Designing a minibinder for an ester cyclase

The starting design is an 81-residue minibinder, modelled against the face of an ester cyclase from Acidimicrobiia. All the structures and outcomes here come from computation, and none has been measured in an experiment.

Target sequence: MGMTEDHAISASENARAADNPAANKAVVERLVRDIVNGGQIDLLDEVLADGFVAHGVGAGPSGPDGMRRLITTWRTAFPDWQDNIDEMVAEGDLVVLKISAQGTHEGPLLGIEPTGEAVEWGMIEMVRLADGKITEQWGYSDFAEVVRHLRKVAAAQSEQQSQLEA

Starting binder sequence: MADANMSLEELLALYPAFRRSREEHDIDDDDEFIALLRESLARQVSGSDPDDLTPEEVNALPIDDLVQYFVLVGLPPPRPR

Computed backbone of the complex, before any changes:
């Protein structure tokens, strides 16, 4: 009747997205909306392939577990972290996004004690998808400048605290 | 308390480029590889910018923060010379 065709189409929403740029964009939107912004990091297995590799300028994480750890680190430092998709284009098996990210430095980050600073930065990311899941990611951001800024603020706050206690 | 003291081996399972870096250097000792990472980070971030980490600050980083610094700042793990 149509059950076999419907099963093939609905076997996995991610699988249907594998060969369709619009469906690939929907997978990426789900990653940003529900997982990164929404905190549902247990869902990473549904959108990332087991062999997922982030190729970043540095040494990005592998697999859903690696990405889960990375997101947890960021949300510890910035509990209100939000990624905003400014632009998104897809062609073939690639999706490219421009993201505006923001957060407030409320937890420890890379040895820097929380400063209370609100920070913003931009990212350009490209991901490849297969069978409705993200298999690879490349990204560029200026997060190094955020880290340097937060160190400067933290040092100034420490100096002010010492003067008040003197 | 639940997330204290992730071992180096646990971190290398999550970050394959660091595992490959260790393999390329043929380093079996955890402390030796950690020392290499600290030396590499200090070399890459030390400079004229007063807001970069000092060698003392690099040496004081917990191992999780050490690896995360490379990742978040976008620095490659060390390569053999």
């Amino acid at each position: 009747m149509g059950m076999t065709e419907d099963h093939a189409i609905s076997a996995s929403e991610n699988a249907r997205a594998a060969d369709n740029p619009a469906a690939n964009k929907a997978v990426v939107e789900r990653l940003v909306r529900d997982i990164v912004n929404g905190g549902q990091i247990d869902l990473l297995d549904e959108v990332l392939a087991d062999g997922f590799v982030a190729h970043g300028v540095g040494a990005g994480p592998s697999g859903p577990d690696g990405m889960r750890r990375l997101i947890t680190t960021w949300r510890t430092a910035f509990p209100d972290w939000q990624d905003n998709i400014d632009e998104m284009v897809a062609e073939g098996d690639l999706v490219v996004l421009k993201i505006s990210a923001q957060g407030t430095h409320e937890g420890p980050l890379l040895g820097i004690e929380p400063t209370g600073e609100a920070v913003e930065w931009g990212m350009i990311e490209m991901v490849r998808l297969a069978d409705g899941k993200i298999t690879e990611q490349w990204g560029y951001s200026d997060f190094a400048e955020v880290v340097r800024h937060l160190r400067k603020v933290a040092a100034a706050q420490s100096e002010q605290q010492s003067q008040l206690e003197a | 308390m639940a997330d204290a003291n992730m071992s180096l081996e646990e971190l290398l399972a999550l970050y394959p480029a660091f595992r490959r870096s260790r393999e390329e250097h043929d380093i079996d000792d955890d402390d030796e590889f950690i020392a290499l990472l600290r030396e590499s980070l200090a070399r890459q971030v030390s400079g004229s910018d007063p807001d970069d980490l000092t060698p003392e600050e690099v040496n004081a980083l917990p191992i999780d923060d050490l690896v995360q610094y490379f990742v978040l700042v976008g620095l490659p793990p060390p390569r053999p010379r």

Binder residues Leu14 to Phe18 lie along the target loop running from Ala59 to Ser62. The binder's fifth helix sets Tyr69, Leu72 and Val73 against a hydrophobic patch that includes target Trp74, Leu110, Phe143 and Val147. Nearby, the binder's acidic Asp49, Asp51, Asp52 and Glu57 face the target's basic Arg148, Arg151 and Lys152.

1. What happens with A17D/Y69W/P77G? Binder Ala17 and Pro77 rest on target Ala59, while Tyr69 lies against target Leu110 and Val147. The step is predicted to be severely damaging. Trp69 keeps both partners and hydrogen-bonds to the Leu110 backbone, and Asp17 still meets Ala59, but Gly77 has no lasting contact. A charge beside a nonpolar residue and a floppier loop are both plausible costs.

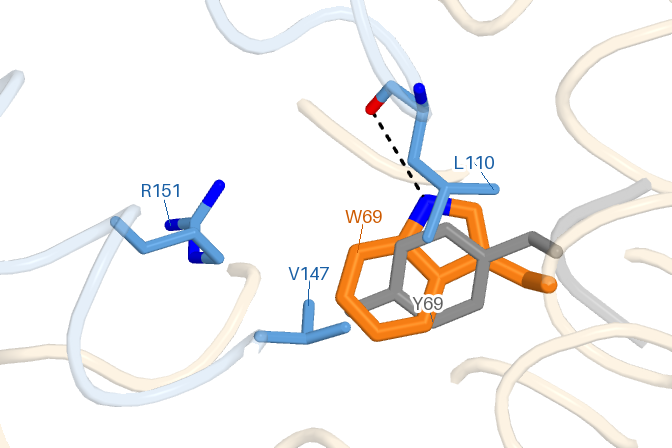
Y69W is shown with target Leu110, Val147 and Arg151, with the old side chain in gray, the new one in orange and the target's residues in blue. Here and below, any dashes link polar atoms that lie close in one sampled model; the description keeps to bonds found in a majority of the models.

2. How does P16A/L53I fare, when binder Pro16 sits against target Ser62 and Leu53 against target Arg151? The predicted effect is negative. Ala16 lets go, Ile53 only grazes Arg151, and the binder shifts, losing the backbone hydrogen bond from its Leu14 to Ser62. Proline's rigid ring may have helped hold that segment in place. The starting design remains the working design.

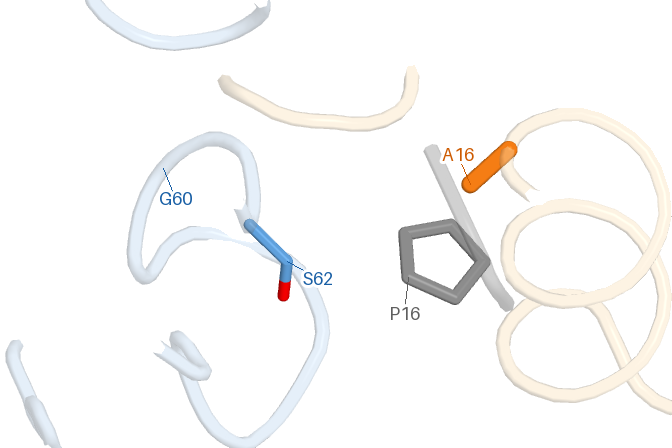
P16A is shown with target Gly60 and Ser62.

3. What about M6I/D51N/L53P? Binder Met6 touches target Arg69, and Leu53 touches target Arg151. Binder Asp51 lies against target Arg148 and Lys152, with a backbone hydrogen bond to Arg151. This step is predicted to be advantageous, and all three swaps enter the working design. The new residues keep those contacts, while binder Asp52 loses its backbone hydrogen bond to Arg151, so the contacts do not explain the gain. Proline may stiffen the loop, but no swap can be credited alone.

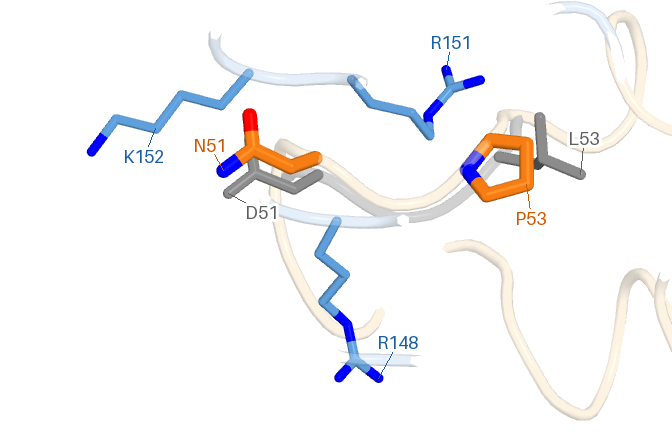
D51N and L53P are shown with target Arg148, Arg151 and Lys152.

4. Binder Asp52 forms a salt bridge with target Arg148, and Pro62 has no stable contact, so what does D52N/P62S do? Its predicted effect is positive, and both swaps are carried forward. Asn52 still leans on Arg148 without the salt bridge, and Ser62 of the binder stays clear of the target. With binder Asp49 already pairing with that arginine, a second acid may be unnecessary, although the gain could equally come from position 62.

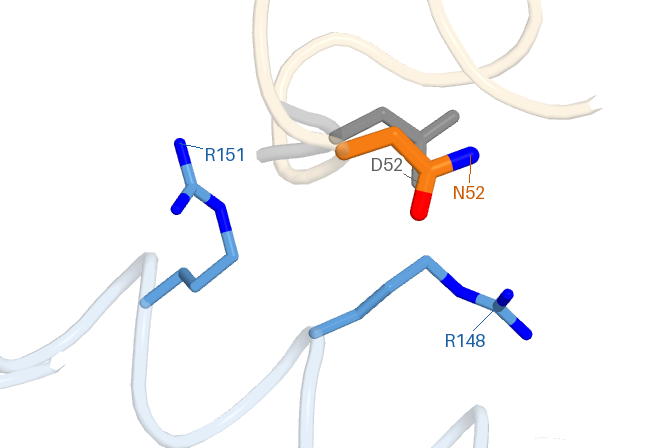
D52N is shown with target Arg148 and Arg151.

5. Where does I6S/D49Y/L75W lead? Binder Ile6 rests on target Arg69, Asp49 pairs with target Arg148, and Leu75 skims target Gly58 and Ala59. The swaps are predicted to be damaging and are dropped. Ser6 scarcely reaches Arg69, Tyr49 touches Arg148 but offers no opposite charge, and Trp75 gains nothing from its size. Losing the remaining salt bridge to Arg148 is a likely contributor.

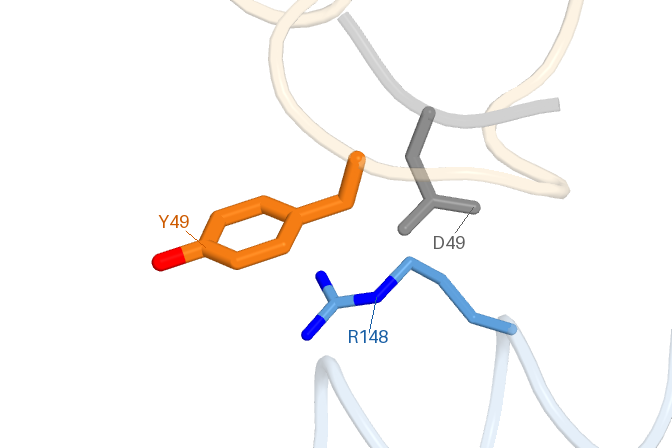
D49Y is shown with target Arg148.

6. What follows from E57Q/L75E, given that binder Glu57 forms a salt bridge with target Arg151 and Leu75 brushes target Gly58 and Ala59? The predicted effect is negative. Gln57 holds no steady contact, and Glu75 hardly meets Ala59, although binder Tyr69 gains a hydrogen bond to Arg151. Glutamine has nearly the shape of glutamate, which suggests that charge is what holds position 57 to the arginine.

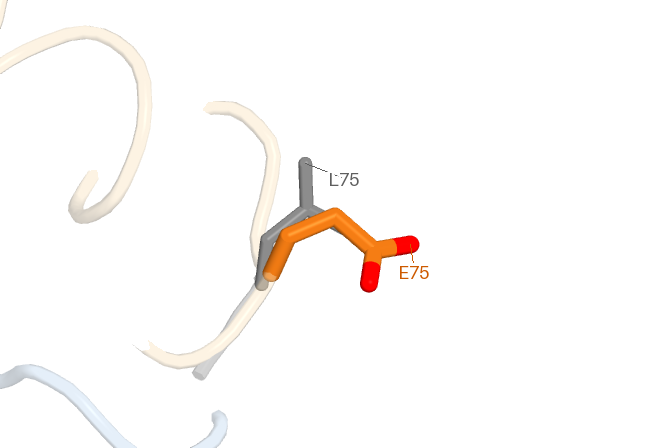
L75E is shown, with no target residue close enough to be drawn.

7. How does the interface respond to I6L/L61Q/L72V? Binder Ile6 touches target Arg69, Leu61 grazes target Leu110 and Gly111, and Leu72 nestles among target Leu70, Trp74, Leu110 and Phe143. The predicted effect is strongly negative. Leu6 and Gln61 behave much like their predecessors, but Val72 gives up Leu70 and Trp74 while picking up target Val147. The binder shifts, and its Leu14 and Ala17 lose contacts. Valine is probably too short to fill this hydrophobic site.

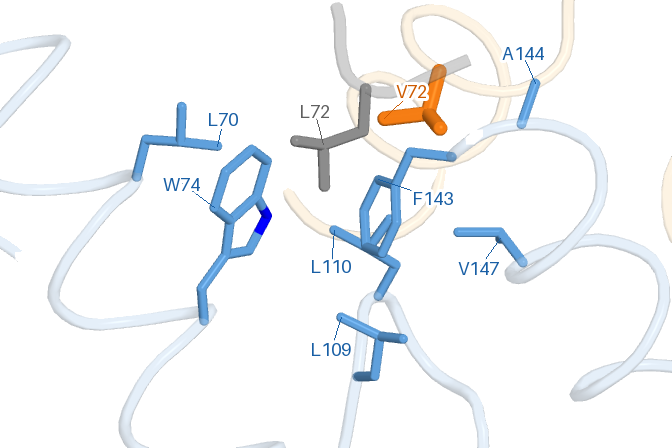
L72V is shown with target residues including Leu70, Trp74, Leu110, Phe143 and Val147.

8. And N52E/G74I, where binder Asn52 lies against target Arg148 and Gly74 barely reaches target Val57 and Gly58? The pair is predicted to be damaging. Glu52 restores a salt bridge to Arg148, and Ile74 meets target Val57 and Tyr140, but binder Tyr69 comes away from target Val147. Added bulk where the fifth helix ends may disturb its seating. As in step 4, the design with an acid at 52 fares less well, though again a second swap is involved.

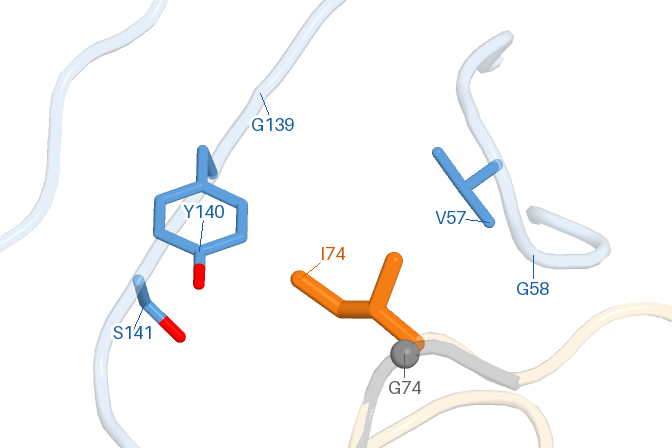
G74I is shown with target Val57, Gly58, Gly139, Tyr140 and Ser141.

9. What comes of A4P/N5Q, at two binder loop positions with no persistent target contact? The step is predicted to be tolerated, with essentially no change, and the working design stays as it is. Neither Pro4 nor Gln5 engages the target, which probably explains why they matter so little.

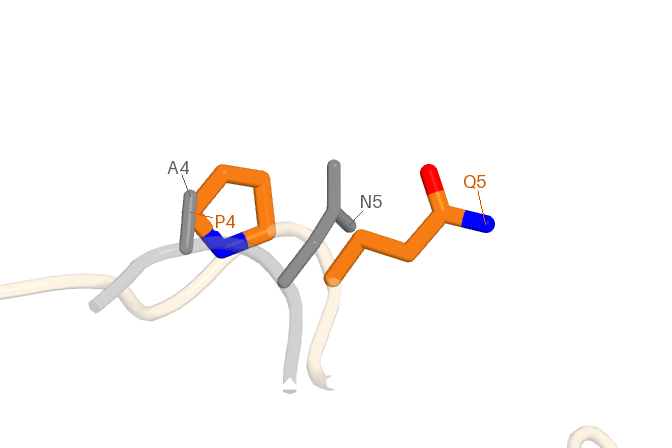
A4P and N5Q are shown, with no target residue near enough to be drawn.

10. Binder Phe18 rests on target Ala59 and Pro53 on target Arg151, so how does F18H/P53F turn out? It is predicted to be highly damaging. His18 leaves Ala59 and only skims target Gly58. Phe53 keeps Arg151 and adds target Ile112, while binder Asn52 trades its contact with target Arg148 for a backbone hydrogen bond to Arg151. Poorer nonpolar cover of Ala59 and a loop without its proline may outweigh the additions.

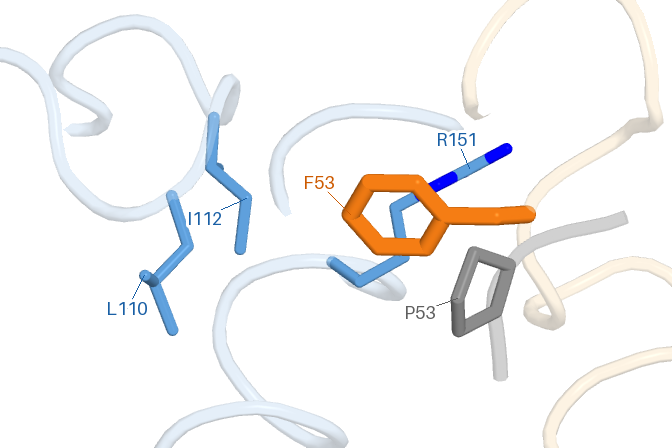
P53F is shown with target Leu110, Ile112 and Arg151.

11. What is the result of E57P/L75I, which replaces binder Glu57, the salt-bridge partner of target Arg151, and Leu75, at the fringe of target Gly58 and Ala59? The predicted effect is negative and large. Ile75 remains marginal, and Pro57 hardly touches Arg151. Binder Asp49 and Asn51 no longer nestle against target Arg148, and Asn51 loses its hydrogen bond to Arg151. Besides removing a charge, proline may distort the fourth helix and unsettle the neighboring loop.

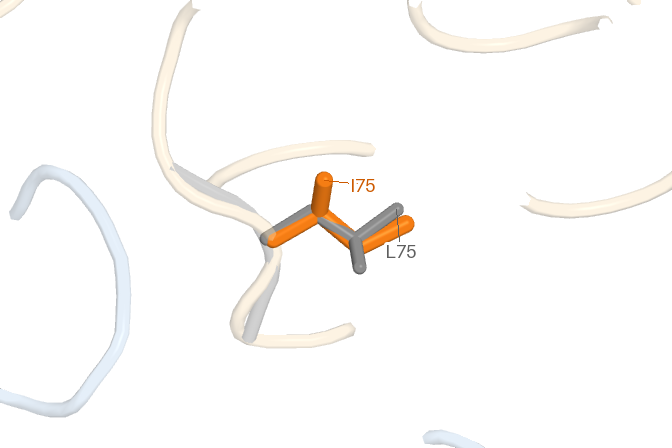
L75I is shown, with no target residue within drawing range.

12. How about A17G/E57F, with binder Ala17 on target Ala59 and Glu57 paired with target Arg151? The model predicts a damaging effect. Gly17, lacking the methyl group, merely brushes target Gly58. Phe57 lies against target Gly111 and Arg151, but binder Asn51 and Asn52 slip off target Arg148. An aromatic ring seems not to make up for the salt bridge, though the glycine may share the blame.

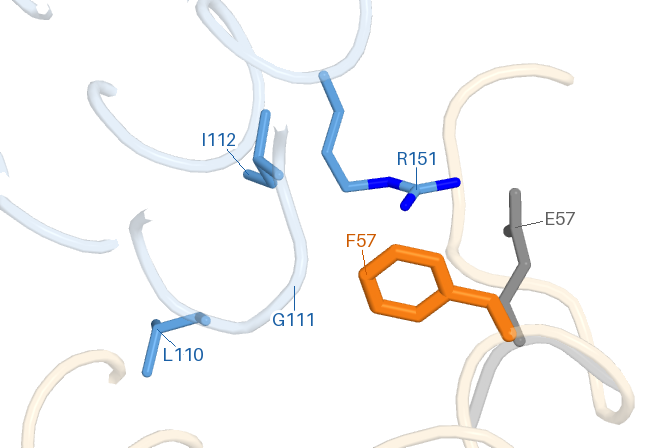
E57F is shown with target Leu110, Gly111, Ile112 and Arg151.

13. What does F18Y/D49M/L61Y bring? Binder Phe18 covers target Ala59, Asp49 pairs with target Arg148, and Leu61 lightly touches target Leu110 and Gly111. The combination is predicted to be very damaging. Tyr18 and Tyr61 hydrogen-bond to the backbones of target Gly58 and Leu110, respectively. However, Met49 cannot form a salt bridge, and neither binder residue 17 nor 18 now rests on Ala59. The new hydrogen bonds apparently do not repay those losses.

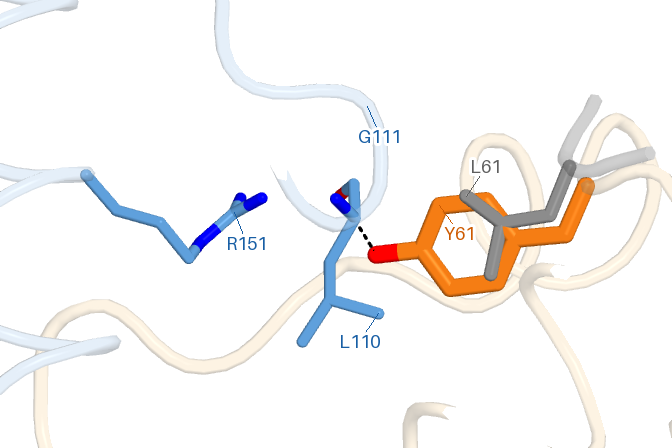
L61Y is shown with target Leu110, Gly111 and Arg151.

14. What happens under N51D/Q68G? Binder Asn51 touches target Arg148 and Lys152 and has a backbone hydrogen bond to Arg151, while Gln68 grazes target Leu70, Thr73 and Leu110. Both swaps together are predicted to be tolerated, leaving things about level, and are not kept. Asp51 makes the same contacts as asparagine, and Gly68 gives up only faint ones. This hints that D51N was not the main source of the gain in step 3.

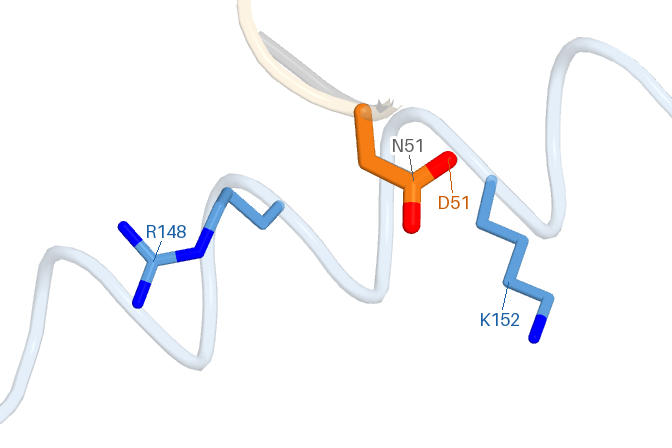
N51D is shown with target Arg148 and Lys152.

15. How does A13S/F18V/Y69W compare? Binder Ala13 skims target Ser62, Phe18 sits on target Ala59, and Tyr69 meets target Leu110 and Val147. The predicted effect is negative. Ser13 stays peripheral, Val18 scarcely reaches Ala59, and binder Tyr15 loses target Gly60. Trp69 repeats its contacts from step 1, including the hydrogen bond. A looser fit along the target loop is a plausible cause, and tryptophan's own contribution remains unknown.

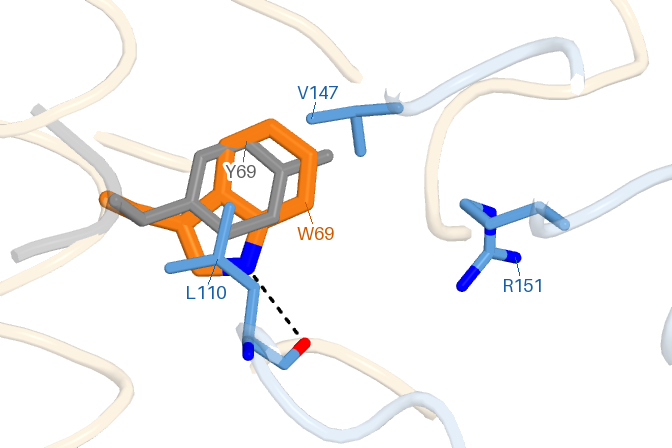
Y69W is shown with target Leu110, Val147 and Arg151.

The best design overall is the working design from step 4, carrying M6I/D51N/D52N/L53P/P62S. It is predicted to be far better than the start, and its interface is modelled with confidence.

Final binder sequence: MADANISLEELLALYPAFRRSREEHDIDDDDEFIALLRESLARQVSGSDPNNPTPEEVNALSIDDLVQYFVLVGLPPPRPR

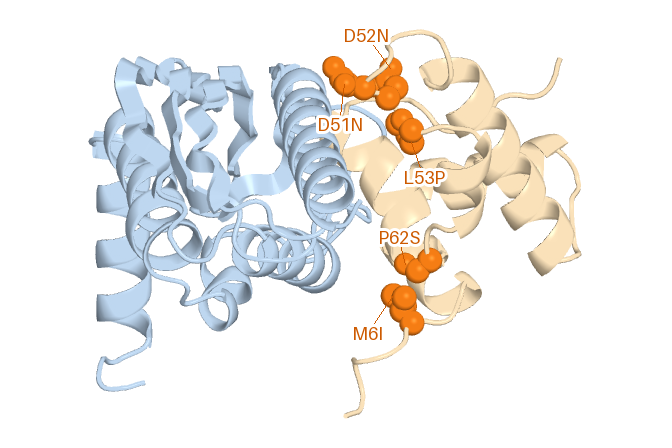
The whole final complex is shown with the target in pale blue, the binder in pale orange and the side chains that differ from the start as orange spheres.

So what does this target want? Since every step combines swaps, the lessons for single positions are inferences. The predictions favor a full-length leucine at binder position 72, flanked by Tyr69 and Val73, on the hydrophobic patch around target Trp74, Leu110, Phe143 and Val147. Along the target's Ala59 to Ser62 loop, they favor keeping binder Leu14, Tyr15, Pro16, Ala17, Phe18 and Pro77, a largely nonpolar surface with one backbone hydrogen bond.

On the target's basic side, the predictions favor well-placed acids, with binder Asp49 for target Arg148 and Glu57 for target Arg151. Between these, binder position 51 accepts asparagine or aspartate, while Asn52 and Pro53 belong to the best combination. Target Arg69 is met by binder Ile6 and Asp64. The predictions argue against neutralizing binder position 49 or 57, shortening Leu72, replacing Ala17 or Phe18, or adding bulk simply to collect new contacts.